# Fitting a nanobody to the helical surface of ArsR

A helix-borne glutamate, met by all three binding loops of the starting nanobody, marked the site on this target, the bacterial regulatory protein ArsR from Thiomonas. All structures and binding outcomes described here were computed rather than measured.

Target sequence: MTPAPQIFANTLATTDQAQEGDALEAVFQEAAELFAALACPTRLQIVCQLRHGDQTVHGLVDCIDSSQPNISGHLRLLRQAGIVRRERSGRQVTYRLSSTLADALCAAVCIVN

Starting nanobody: EVQLVESGGGLVQPGGSLRLSCAASGFTIGDYFMSWVRQAPGKGLEWIGRITRMGYTKYNPSLKSLVTISRDNSKNTLYLQMNSLRAEDTATYYCARLEHDLMRLIFKEIIWGQGTTVTVSS

Computed backbone of the complex, before any changes:
């Protein structure tokens, strides 16, 4: 097997016209999904907490005074929007802020600790 | 290690159907936009379509009626269903993981699979 495109290289390879058109539409679609996910007080609080460090669901429940099912549901919506990422450490699952745009937006909102 | 491995290619008769698979490892497929691209012999890359984290799809208008992209997050696998295949669909098919830079409105990173070859011939 001879890989023609670079499989693990951090290199952009494109079909110029299709990529340019799709890239713009996809970026706006992703941004819109991110704004929709942030249009919720609880999800904004979750993002602001995650700016201070990775958290388990339990940790967020303690900080935000909400139920575990509610926090888990919000985390699912944030993950679908690309704002947070789930990580496993042994049997424990933690969440990390993974969007530079969400981080920047919440920095402007959450500057008062 | 991040890897994408396509499979399901082979020889198929004109008018036939084929489903390609793209197995992802080293990352969770549902956390990224994913796409399919193909390259016919002697030709450049042709974008087929993409799927968002939420599952919304968009296709190259010239291929829209012939293809369907889907994903099974429990198997960490992306699929491309192709129908009514013709000789001009002969190509190497690649899946790709996309990441955008929302601050600069550009692609940040594309990671490609190895490709799987589809030959449409009687």
């Amino acid at each position: 097997m001879t890989p023609a495109p670079q499989i693990f290289a951090n290199t952009l390879a494109t079909t110029d016209q299709a990529q340019e058109g799709d890239a713009l539409e996809a970026v706006f679609q992703e941004a819109a999904e991110l704004f929709a996910a942030l249009a919720c007080p609880t999800r904004l609080q979750i993002v602001c907490q995650l700016r201070h460090g990775d958290q388990t669901v339990h940790g967020l429940v303690d900080c935000i005074d909400s139920s575990q099912p509610n926090i888990s549901g919000h985390l699912r919506l944030l993950r679908q929007a690309g704002i947070v990422r789930r990580e496993r450490s042994g049997r424990q699952v933690t969440y990390r802020l993974s969007s530079t745009l969400a981080d920047a937006l919440c920095a402007a909102v959450c500057i008062v600790n | 290690e991040v890897q994408l491995v396509e499979s399901g290619g082979g020889l198929v008769q004109p008018g036939g159907s084929l489903r390609l698979s793209c197995a992802a490892s080293g990352f969770t497929i549902g956390d990224y936009f994913m796409s399919w691209v193909r390259q016919a012999p002697g030709k450049g890359l042709e974008w087929i379509g993409r799927i968002t984290r939420m599952g919304y799809t968009k296709y190259n208008p010239s291929l829209k009626s012939l293809v369907t992209i889907s994903r099974d997050n429990s198997k960490n696998t992306l699929y491309l269903q192709m129908n009514s295949l013709r000789a001009e669909d002969t190509a190497t098919y690649y899946c790709a993981r996309l990441e955008h830079d929302l601050m600069r409105l550009i692609f940040k990173e594309i990671i490609w699979g190895q490709g799987t070859t589809v030959t449409v011939s009687s």

Numbering runs sequentially along each chain, without an antibody scheme. The glutamate, target E30, touched binder F33 in CDR1, R53 in CDR2, and H100 and L102 in CDR3. Each step made one mutation in the working design, the best variant up to that point.

## Step 1: A96Y

The model predicted unaltered binding for A96Y. Neither alanine nor tyrosine at this CDR3 position touched the target steadily. Binder F33, R50 and L102 gained packing against target Q29, A26 and A31, respectively, without net benefit, and the mutation was set aside.

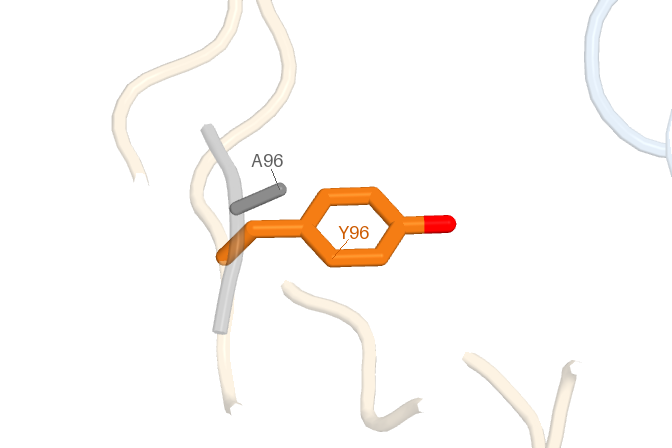
A96Y, with the old side chain gray and the new one orange; target residues, blue in close-ups, are too distant to appear here. Here and below, any dashes link polar atoms that lie close in one sampled model; the text goes by what most predictions agree on, which may be fewer bonds.

## Step 2: E109Y

The computed verdict on E109Y was detrimental. Binder E109 in CDR3 had no steady target partner, and the variant could not be placed reliably, so the contacts did not explain the loss.

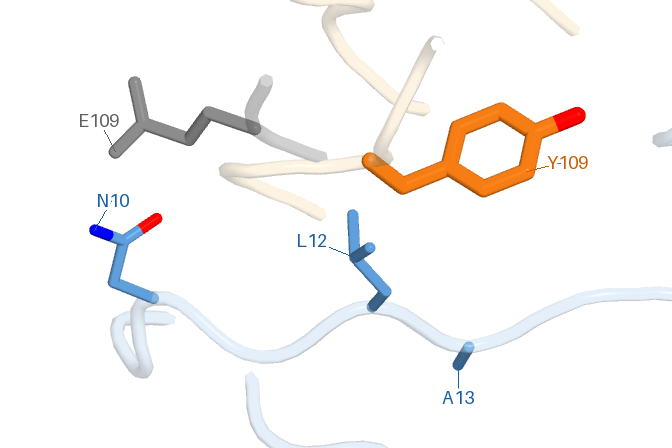
E109Y laid onto the earlier pose, with target N10, L12 and A13.

## Step 3: E109T

With E109T, predicted affinity declined from that of the working design. The pose was again uncertain. Since large and small neutral replacements both fared worse, the glutamate's charge may have helped indirectly, and it stayed.

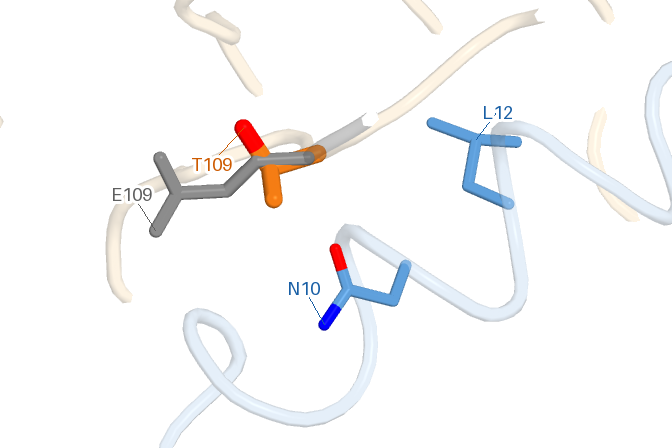
E109T beside target N10 and L12.

## Step 4: L102F

Calculations indicated that L102F strongly disfavored complex formation. This CDR3 leucine had rested against target E30 and L101, whereas the variant found no dependable pose. A rigid ring may have been too bulky for the space between those residues.

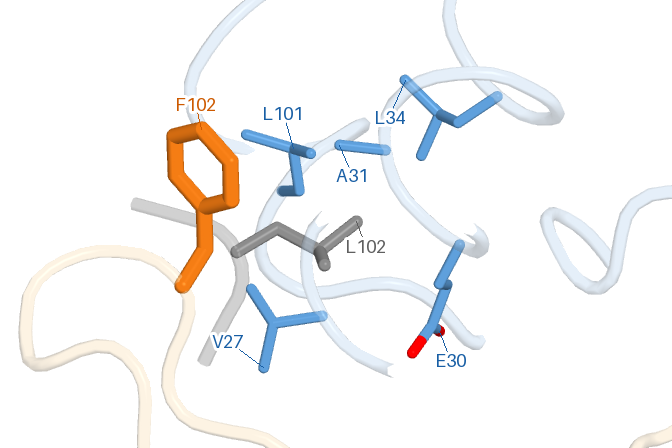
L102F among target V27, E30, A31, L34 and L101.

## Step 5: K108Y

The K108Y variant was expected to bind far less tightly than the working design. Binder K108 had made no lasting target contact, and the variant's placement was unresolved, leaving the cause unclear. The lysine, which was retained, perhaps supported the shape of CDR3.

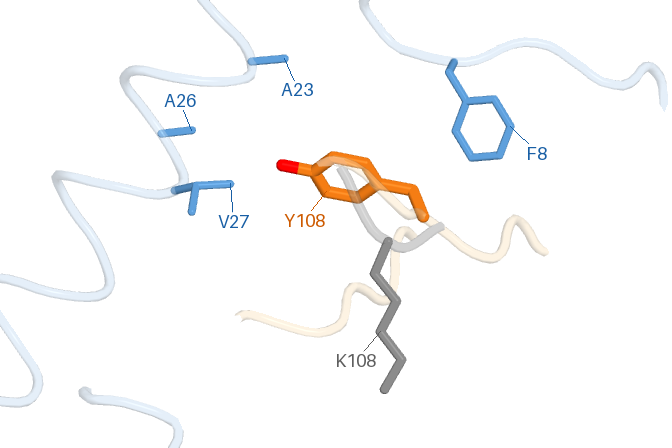
K108Y with target F8, A23, A26 and V27.

## Step 6: L102M

For L102M, the prediction was a loss. No reliable arrangement replaced the leucine's packing on target E30 and L101. Methionine is also hydrophobic, but longer and unbranched, which suggested that shape mattered here as well as nonpolar character.

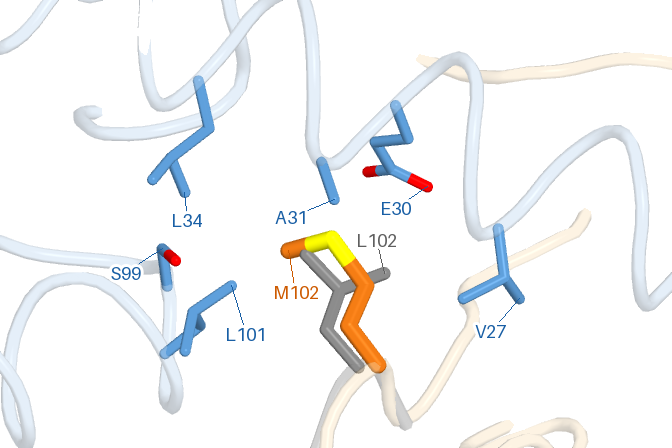
L102M among target V27, E30, A31, L34, S99 and L101.

## Step 7: R53S

The model predicted greatly impaired binding for R53S. The CDR2 arginine had formed a salt bridge with target E30 and lain against Q80 and G82, where a helix gives way to a loop. Serine was probably too short to cover that surface, although the variant gave no trustworthy pose to confirm this.

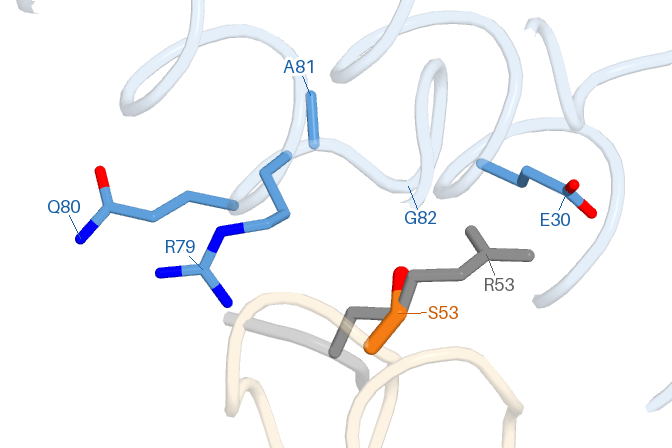
R53S with target E30, R79, Q80, A81 and G82.

## Step 8: H100F

The computed verdict on H100F was severely detrimental. The CDR3 histidine had packed against target A26 and V27 while hydrogen bonding to E30; the variant had no settled placement. Phenylalanine preserves a ring but lacks its nitrogens, so it may have left the carboxylate against a nonpolar surface.

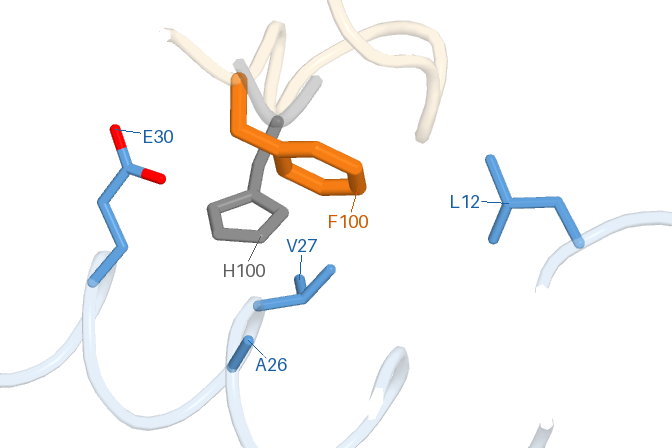
H100F with target L12, A26, V27 and E30.

## Step 9: R53L

With R53L, predicted affinity stayed about level with that of the working design. Leucine exchanged the arginine's contacts for packing on target A81, and the pose shifted. Binder T52 gained a hydrogen bond to target E33, binder F33 and Y94 met target Q29 and F8, respectively, and binder F107 left target A23.

The salt bridge therefore seemed replaceable when other contacts compensated. With no net gain, arginine was kept.

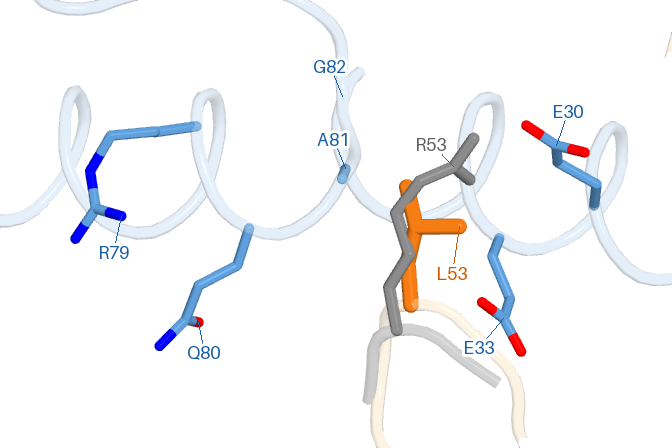
R53L with target E30, E33 and R79 through G82.

## Step 10: R53Y

Calculations indicated that R53Y strongly disfavored complex formation. No convincing pose emerged to replace the arginine's contacts with target E30, Q80 and G82. Taken with serine and leucine, this suggested that the position needed some aliphatic reach but accommodated a broad ring poorly.

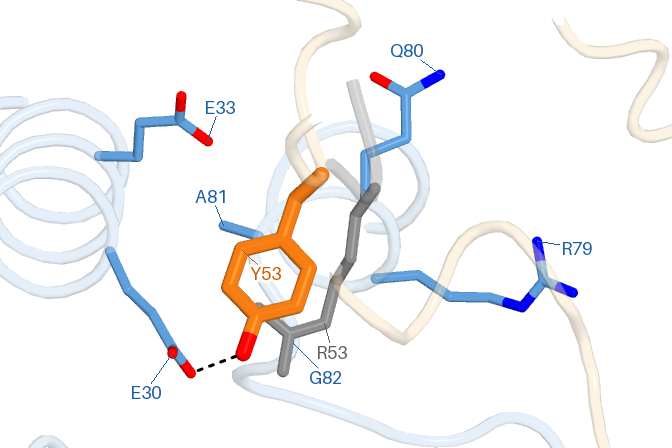
R53Y with target E30, E33 and R79 through G82.

## Step 11: T52K

The T52K variant was expected to bind less tightly. This CDR2 threonine had no steady target contact in the working design, and the lysine variant could not be positioned with confidence. The contacts offered no explanation, but adding positive charge near target E33 was apparently not enough to help.

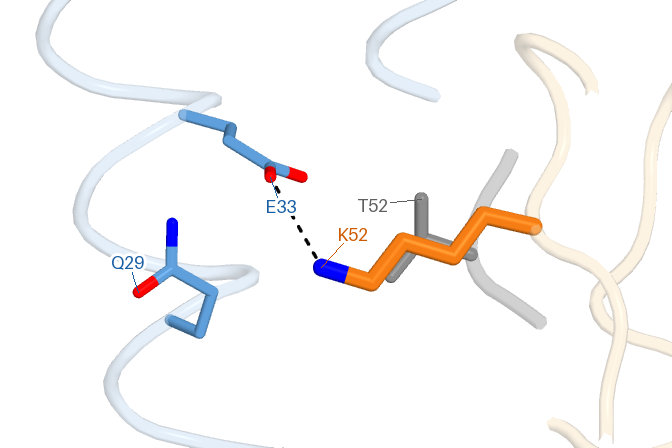
T52K beside target Q29 and E33.

## Step 12: F33T

For F33T, the prediction was a gain, and the mutation entered the working design. The CDR1 phenylalanine had leaned on target A26 and E30; threonine instead hydrogen bonded to E30. As the pose shifted, binder R50 gained a salt bridge to target E25 and packing on A26, and binder T52 hydrogen bonded to target E33. Binder R53 lost its salt bridge to target E30, and binder L102 parted from target L101.

A small hydroxyl-bearing side chain plausibly suited this acidic helix better than a ring, both by bonding directly and by letting its neighbors settle differently.

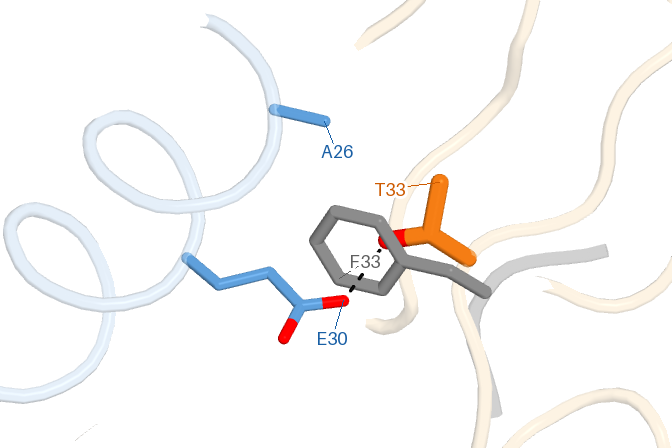
F33T beside target A26 and E30.

## Step 13: M103I

The model predicted impaired binding for M103I. In the new working design, this CDR3 methionine lay across target T100, L101 and A104. Isoleucine kept T100 and L101 but missed A104, suggesting that the longer chain supplied useful reach. Methionine stayed.

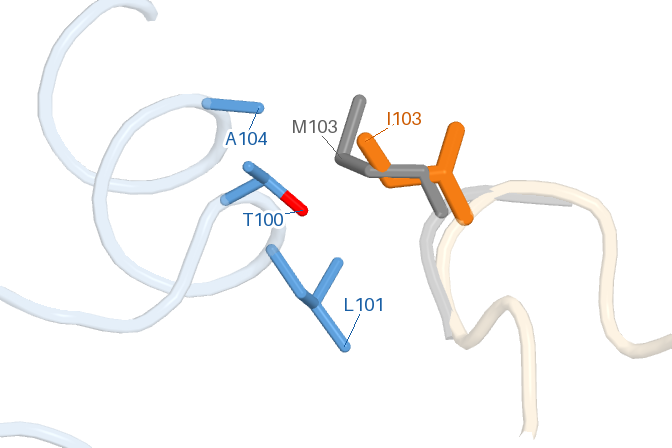
M103I with target T100, L101 and A104.

## Step 14: M54D

The computed verdict on M54D was severely detrimental. The CDR2 methionine had nestled against target E33, Q80 and A81, while the variant lacked a well-defined pose. Aspartate probably sacrificed that packing and brought a repelling charge close to target E33.

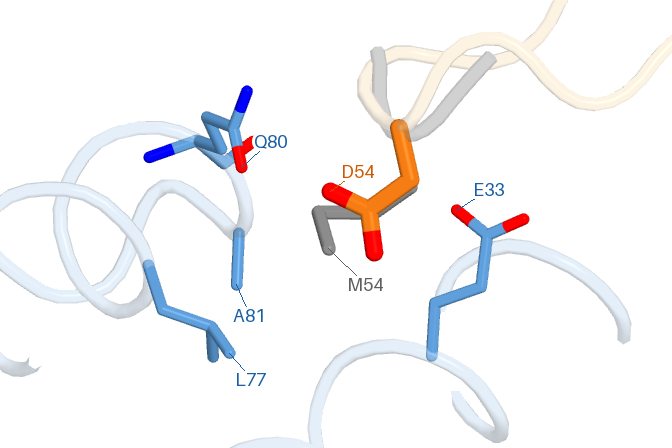
M54D laid onto the earlier pose, with target E33, L77, Q80 and A81.

## Step 15: L102G

With L102G, predicted affinity fell far below that of the working design. The leucine had by now been packing on target E30 and A31, and without it no reliable complex emerged. Glycine removes the side chain and can loosen a loop. Alongside phenylalanine and methionine, it pointed to a close fit for leucine's size and branching.

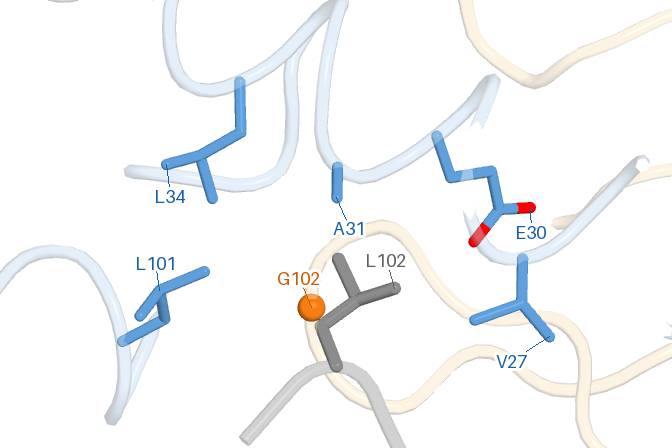
L102G laid onto the earlier pose, with target V27, E30, A31, L34 and L101.

## Step 16: F107V

Calculations indicated that F107V favored complex formation, and it joined F33T in the working design. Both side chains at this CDR3 position touched target A23, and binder R53 gained packing on target E30. Compact valine may have covered the small alanine with less crowding, though the contacts changed too little to establish why it helped.

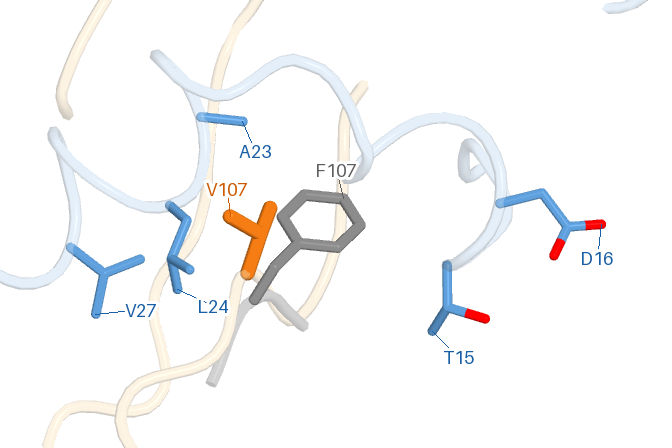
F107V with target T15, D16, A23, L24 and V27.

## Step 17: A96Y

The A96Y variant was expected to bind more tightly than the working design, and the mutation was kept. Where alanine had lacked a steady partner, tyrosine packed against target Q19 and hydrogen bonded to D22. The pose shifted again: binder S35 hydrogen bonded to target D22, binder R50 packed on target E25, and the backbone of binder M54 hydrogen bonded to target Q80. Binder R53 and L105 lost their packing on target E30 and V27, respectively.

The same mutation had been neutral in step 1. Presumably F33T, F107V or both had changed the fit enough to bring the target within the tyrosine's reach.

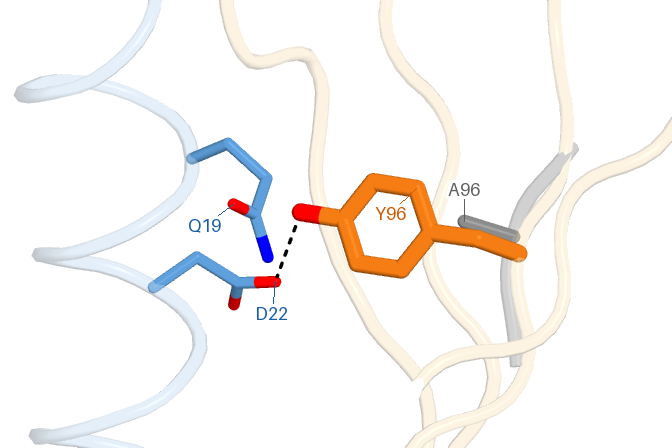
A96Y beside target Q19 and D22.

## The resulting design

The best design overall carried F33T, A96Y and F107V. It was predicted to bind far better than the start, with moderate confidence in the modeled interface.

Final nanobody: EVQLVESGGGLVQPGGSLRLSCAASGFTIGDYTMSWVRQAPGKGLEWIGRITRMGYTKYNPSLKSLVTISRDNSKNTLYLQMNSLRAEDTATYYCYRLEHDLMRLIVKEIIWGQGTTVTVSS

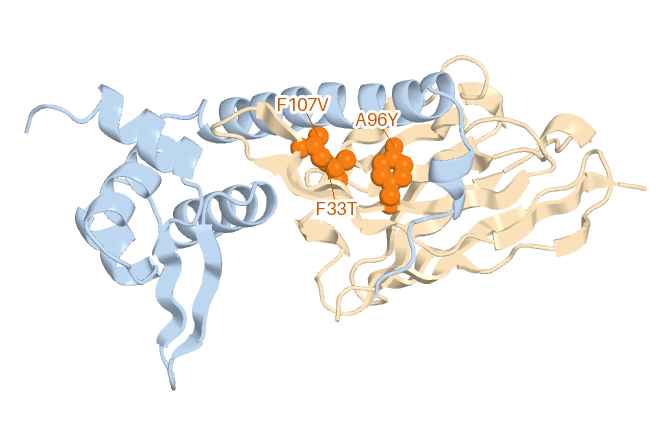
The whole final complex, with the target pale blue, the binder pale orange and the side chains changed by F33T, A96Y and F107V as orange spheres.

## What this target wants from a binder

The predictions favored polar partners along the target's acidic helix. Binder T33 and H100 hydrogen bonded to target E30, binder S35, W47 and Y96 to target D22, and binder T52 to target E33. Binder R50 formed salt bridges with target D22 and E25, and binder K58 with target E25. Tyrosine at binder position 96 helped only once the smaller side chains at 33 and 107 were in place.

Around these bonds, the predictions favored closely fitted aliphatic side chains on the binder: leucine at 102 against target E30 and A31, methionine at 103 reaching target A104, methionine at 54 against target E33, Q80 and A81, and valine at 107 over target A23. Position 53 accepted arginine or leucine in the starting design.

Binder changes to avoid, according to the models, were serine or tyrosine at 53, aspartate at 54, lysine at 52, phenylalanine at 100, isoleucine at 103 and every tested replacement of L102. The predictions also favored keeping the charged K108 and E109, although neither held a steady contact with the target.